Q: What surface of the target does this binder cover?

A: The target is the ribonuclease VapC from Cellulomonas. The binder, a 64-residue minibinder, lays two helices across a patch of helices and loops, where leucines, alanines and prolines mix with histidines, serines and glutamines. Nothing here is measured: every structure and every effect on binding comes from computational prediction.

Q: These are the sequences at the outset.

Target: MTTTDPLWLLDVNVLMALAHPSHVHHGAAHAWFATVTAFATTALTETGLLRLSMNPAVTGQQISPSAALGLLSAIRALPAHRSVSDGASLAAPAIISTPAGYKQVTDLHLVNLAATSDAVLVTFDSRLANALHPDDRRHVHVLSPVAP

Starting binder: SRIELRLEYLAVEYNLVQVMLDDLEGRLAAGEERERGAIEAQIAFLRRHRETIRRAYEATARLQ

Computed backbone of the complex, before any changes:
């Protein structure tokens, strides 16, 4: 076993930052990504990338469905990419944290999936990490929003 | 190797920019008038960013 880096499960906001050069966190995402030896996506985060990339209210300009699929395909083509099957359930969780309301359910699902997949969820959203039970925070890595 | 991995990441970033450029350039060719100025500005930005990536790739490749 030569790897000391975890498997990084990328939250949708990280995927968006990597894929879109005009994203406010683009530089920070790529600076961090250059150090990564293994990362993962799952159906939920891939679907999020597609939906948000086609939404001009999010991206500032609309791109076609084929361009959005091209972005996803390019990310999946990296040798460091792994697919994580979404077999986790909050009905039988590996994490202690529970959702405070409907707005946290997707975030907690991804934390739980990371915990059950020997991965760490990577996000720009510090509020996600701050809302977790302290013992669950090891399953999340919050990226700095400022690139050097 | 680590240098090879960085070259692959730079190549992916280049390809992501190219996918977006192809899409935007296609919209101009199809005659999209309402957003033409904004699309042209974004194309110019993306072309400058692509050049930055190309230069980083060449610099990284010299380290092998």

How do they fit together?

A: The binder's first helix runs from the target's F33 and L78, past A74, L71 and A67, to the loop around Q62. Its second helix rests mainly against the target's P21 and S22. Each variant is compared with the current lead, initially this starting design.

Q: Does L16->Y, midway along the binder's first helix, bring about stronger predicted binding?

A: No, predicted binding weakens. L16 packs against the target's L71 and A74, whereas the tyrosine variant cannot be placed reliably on the target. A large ring with a polar tip may fit this greasy spot poorly, though there is no dependable structure to confirm that.

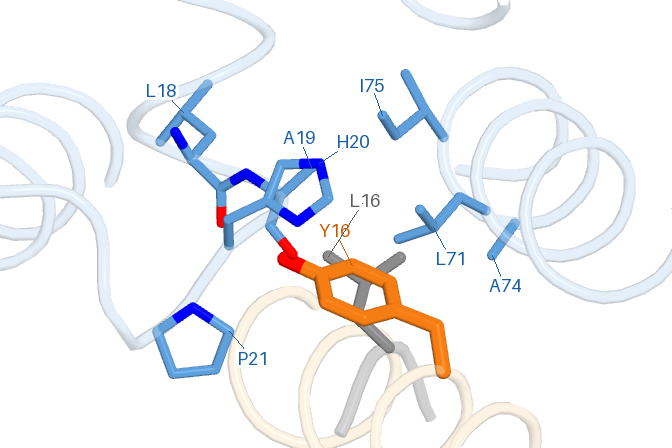
L16->Y near the target's A19, L71, A74 and I75, with the old side chain gray, the new one orange and target residues blue. Throughout, dashed lines are the polar contacts of just the one model drawn; a bond that most other predictions lack is treated as absent in the text.

Q: If we make R2->Y, at the start of that helix, do we lose affinity?

A: No, predicted affinity is kept. R2 only grazes the target's A34 and T35, and tyrosine finds no lasting partner. A few contacts shift elsewhere, but this position seems too peripheral to matter much. The lead is unchanged.

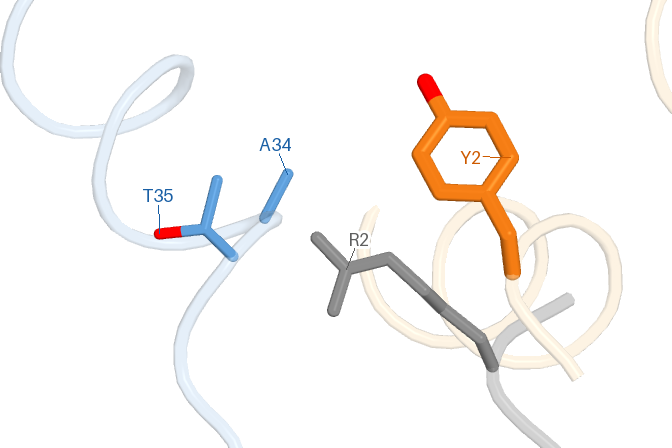
R2->Y beside the target's A34 and T35.

Q: How should the Y9->F variant rank against the current lead?

A: Below it in predicted binding. The binder's Y9 lies against the target's F33, A34, V36, L78 and A80, and hydrogen-bonds to the backbone of V36. With phenylalanine, the arrangement of the complex becomes uncertain. The swap removes only the hydroxyl, which suggests that the hydrogen bond helps anchor this end of the helix.

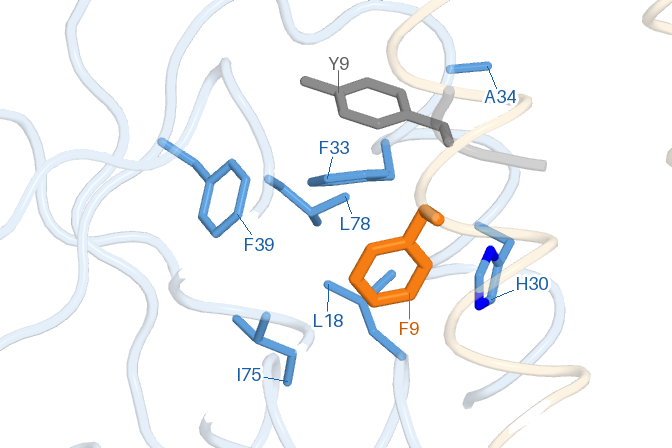
Y9->F among the target's H30, F33, A34 and L78.

Q: Pick the right word for the predicted binding of M20->L: stronger or weaker?

A: Stronger, by a wide margin. The binder's M20 touches the target's P21; leucine keeps that contact and adds I63 and L71. Branched and less flexible than methionine, it probably fills the hydrophobic space between them more snugly. This variant becomes the current lead.

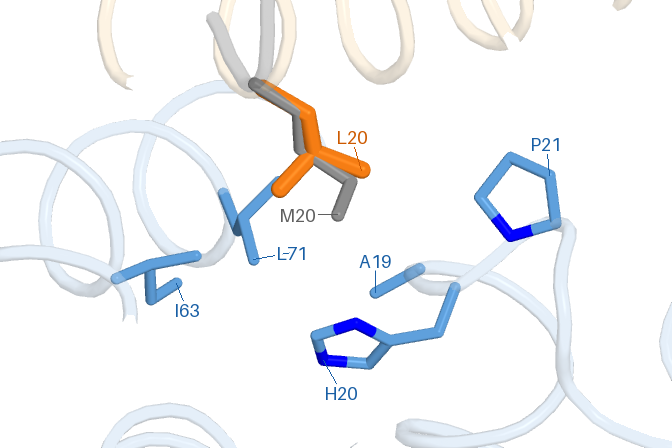
M20->L among the target's P21, I63 and L71.

Q: Do E13->Y and V19->T together strengthen binding?

A: No, modelled binding weakens sharply. Tyrosine at binder position 13 still lies against the target's H30 but loses the glutamate's hydrogen bond to H26. Threonine at 19 keeps A67 and G70 but loses L71, and puts a hydroxyl on a nonpolar surface. The binder's Y9 also gives up its bond to the V36 backbone for one to H30. Either swap could be responsible.

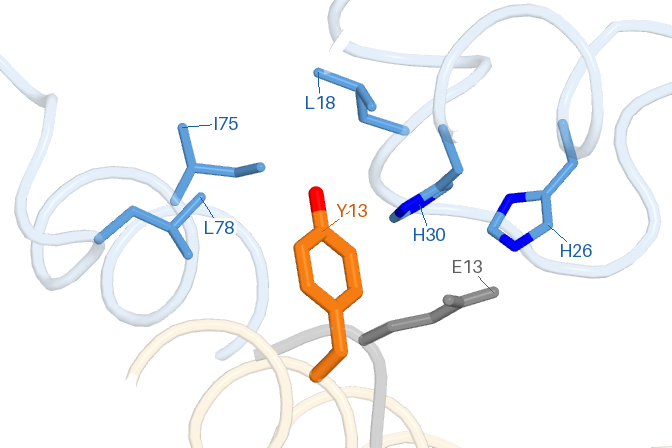
E13->Y, one of the paired swaps, near the target's H26 and H30.

Q: If we make N15->Q and V19->I, both on the first helix, do we lose affinity?

A: No, we are predicted to gain it. N15 hardly reaches the target's A74, while the longer glutamine settles against it. Isoleucine covers A67, G70 and L71 as valine does, with an extra carbon to bury. Nearby, the binder's L16 shifts from A74 to I75, and its L20 leaves P21. Fuller packing along this target helix may explain the gain, though the credit cannot be divided. Both swaps join L20 in the lead.

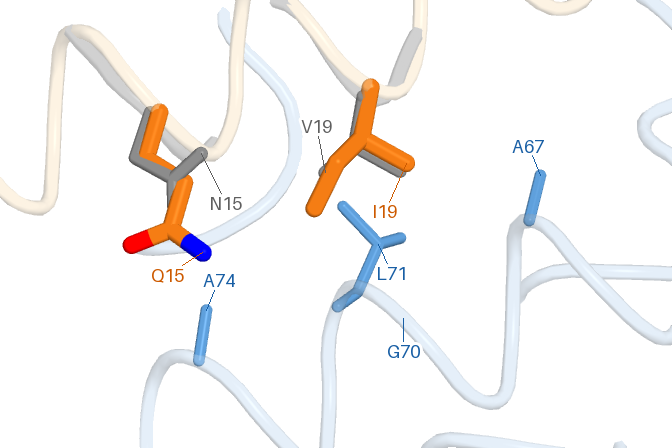
N15->Q and V19->I facing the target's A67, G70, L71 and A74.

Q: Where does a variant with E8->A and I19->L rank?

A: Far below the current lead in the predictions. Alanine gives up the packing of the binder's E8 on the target's P79 and only brushes L78. Leucine at 19 holds G70 and L71 but misses A67, and the binder's L16 slips off I75. Each swap thins the interface, so this pair cannot show which costs more.

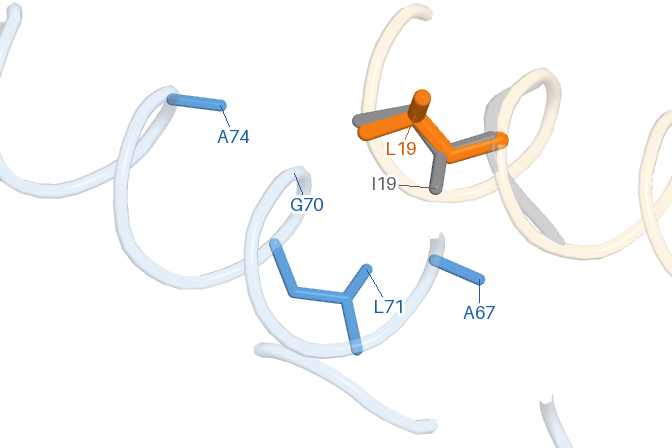
I19->L, one of the paired swaps, beside the target's A67, G70, L71 and A74.

Q: With Q15->A and L16->K, is predicted binding stronger or weaker?

A: Much weaker. Alanine at binder position 15 no longer reaches the target's A74. Lysine at 16 touches L71 and A74 instead of L71 and I75, and hydrogen-bonds to the backbone of the target's L18. The binder's E13, I19 and D23 also lose some packing. Burying a charge among hydrophobic residues may cost more than the new bond repays, but the loss at 15 could contribute too.

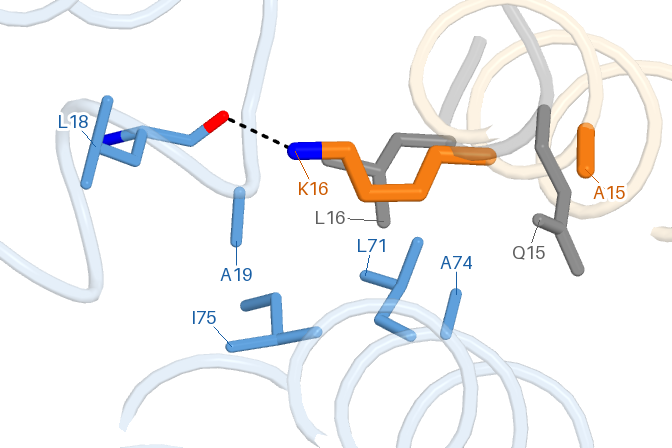
Q15->A and L16->K near the target's L18, L71, A74 and I75.

Q: Does A38->Q, on the binder's second helix, bring stronger binding?

A: No; predicted binding matches the current lead. A38 makes only glancing contact with the target's Q61, while glutamine extends to hydrogen-bond with the backbone of G60. Meanwhile the binder's Q42 loses a hydrogen bond to the target's S22, so gains and losses may cancel. Alanine stays.

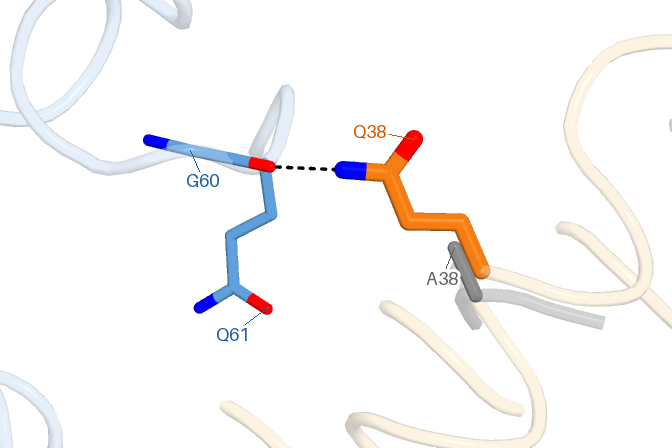
A38->Q beside the target's G60 and Q61.

Q: Do we lose affinity with Y9->W on the first helix and F45->Y on the second?

A: Yes, computed affinity falls steeply. Tryptophan keeps the target's F33 and L78 but loses A34 and V36, including the backbone hydrogen bond. Tyrosine at 45 retains the packing on P21 and S22 and adds a bond to the P21 backbone. The phenylalanine result makes position 9 the likelier cause, but the swaps are not separated, and contacts from the binder's L16, D23 and Q42 also drop away.

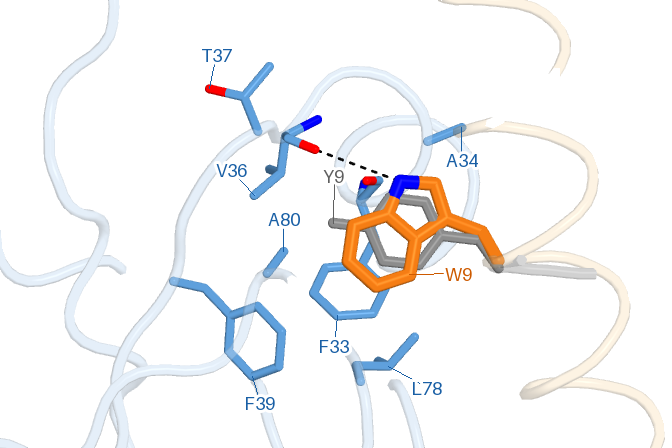
Y9->W, one of the paired swaps, near the target's F33, A34, V36 and L78.

Q: How should Y9->K rank against the current lead?

A: Above it in predicted binding. Lysine gives up the tyrosine's packing on the target's A34, V36 and L78, but still lies along F33 and hydrogen-bonds to the backbones of both F33 and V36. The binder's L5 also gains contact with T35. Backbone carbonyls exposed at the end of a helix suit a positively charged donor, so a well-placed donor seems to count for more here than a ring. K9 is carried forward.

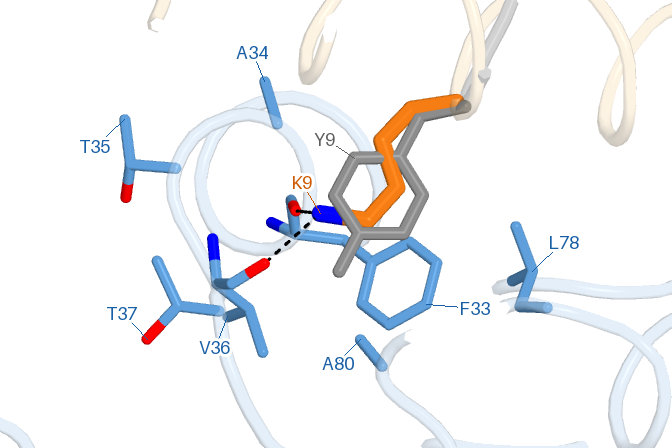
Y9->K near the target's F33, T35 and V36.

Q: Stronger or weaker for L24->H, toward the end of the first helix?

A: Neither; predicted binding is about equal. L24 skims the target's Q61 and Q62, whereas histidine packs against Q61 and hydrogen-bonds to it. The binder's Q42 switches its hydrogen bond from S22 to Q61, and its D23 loses I63. Polar bonds at this edge probably gain little over bonds to water. Leucine remains.

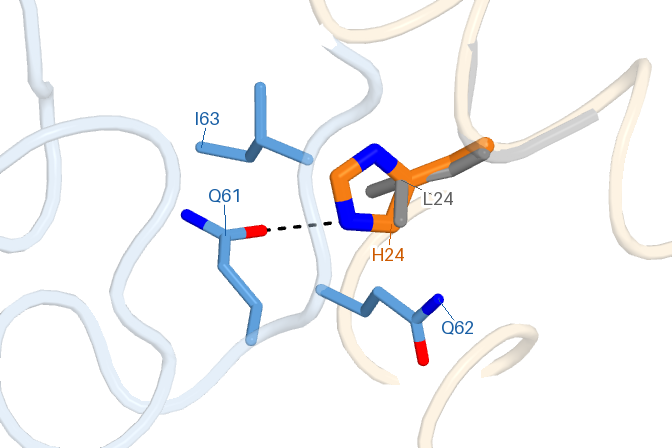
L24->H beside the target's Q61, Q62 and I63.

Q: Does the neighbouring swap E25->Q strengthen binding?

A: No; modelled binding stays about the same. Neither side chain makes persistent contact with the target, so removing the charge has little to act on. The binder's D23 loses its packing on I63, at no apparent cost. The lead keeps E25.

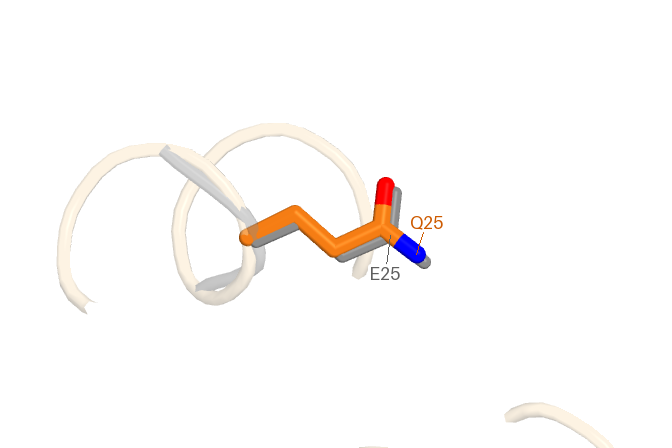
E25->Q, with no target residue close enough to be drawn.

Q: If we combine I19->L with A38->Q, do we lose affinity?

A: Yes, predicted affinity falls. Leucine again misses the target's A67, and glutamine again bonds to the G60 backbone. The binder's R27 gains a bond to Q61, while its Q42 loses the one to S22. Since A38->Q alone is neutral in an earlier lead, leucine is the probable cause. Isoleucine branches closer to the backbone, which may suit the flat patch at A67 and G70.

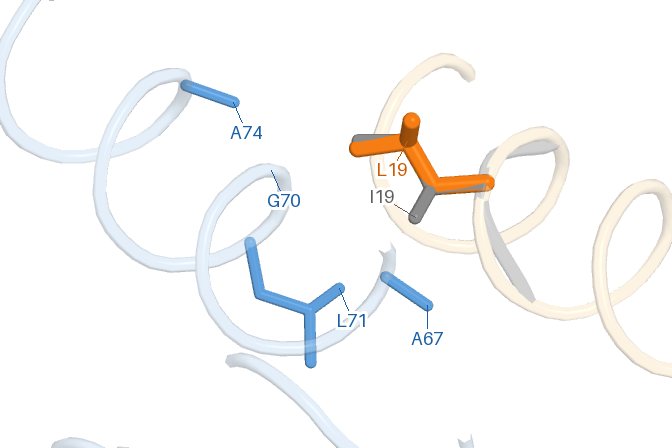
I19->L, made together with A38->Q, facing the target's A67, G70 and L71.

Q: How does V12->I on the first helix, with I39->M on the second, rank?

A: Level with the current lead in the predictions. Isoleucine at 12 meets the same target residues as valine, A74 and L78, and methionine at 39 stays as marginal to Q61 as isoleucine. Both swaps preserve the chemistry without finding new partners, and neither is adopted.

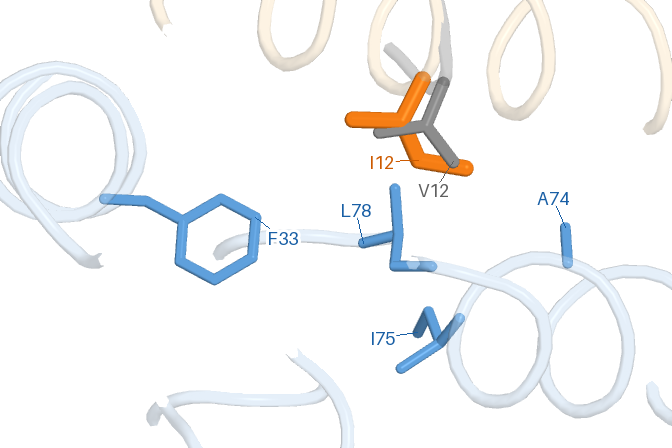
V12->I, one of the paired swaps, near the target's A74, I75 and L78.

Q: For K9->D with D23->K, is binding expected to be stronger or weaker?

A: Far weaker, and no trustworthy arrangement of the complex emerges. In the lead, K9 bonds to the backbones of the target's F33 and V36. D23 bonds to the side chain and backbone of S64 and packs on I63 and A67. Aspartate cannot donate to carbonyls, and lysine cannot accept from a backbone NH, so these charge reversals plausibly disrupt both ends of the helix. Their separate effects are unknown.

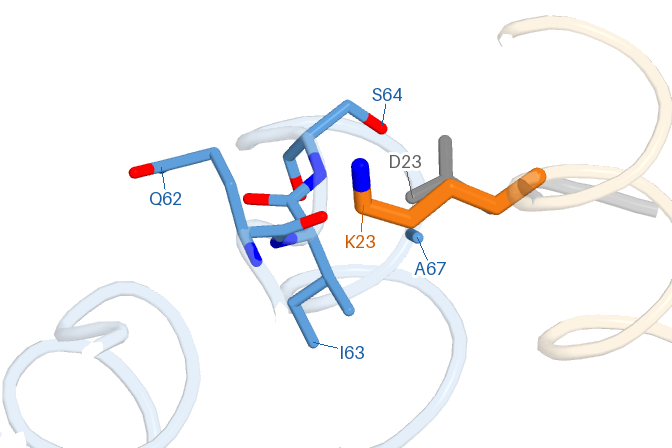
D23->K near the target's Q62, I63, S64 and A67, with the variant laid onto the earlier design's pose.

Q: Which design is best overall?

A: The one carrying Y9->K, N15->Q, V19->I and M20->L. It is predicted to bind far better than the starting design, with a confidently modelled interface.

Final binder: SRIELRLEKLAVEYQLVQILLDDLEGRLAAGEERERGAIEAQIAFLRRHRETIRRAYEATARLQ

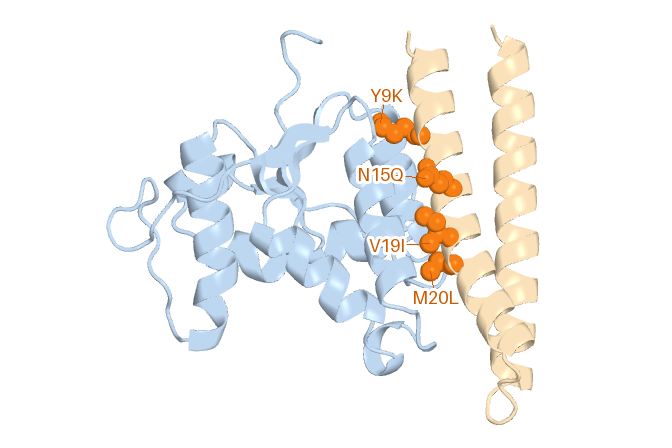
The final complex, with the target pale blue, the binder pale orange and side chains that differ from the start as orange spheres.

Q: What does this target want from a binder?

A: The predictions favor an aliphatic stripe on the binder's first helix: leucines at 16 and 20 against the target's L71, isoleucine at 19 across A67 and G70, and valine or isoleucine at 12 on A74 and L78. Glutamine at 15 borders the stripe.

Polar anchors flank it. Position 9 does best with lysine donating to the target's F33 and V36 backbones, while the binder's E13 bonds to H26 and its D23 to S64. On the second helix, F45, L46 and H49 cover the target's P21, though their individual importance is not established.

The predictions argue against tyrosine at 16, phenylalanine at 9 and probably leucine at 19. Lysine at 16, threonine at 19, tyrosine at 13, tryptophan at 9 and charge reversals at the anchors are suspect, but appear only in paired swaps. Swaps at peripheral binder positions 2, 24, 25, 38 and 39 change predicted binding little, even when they add a hydrogen bond.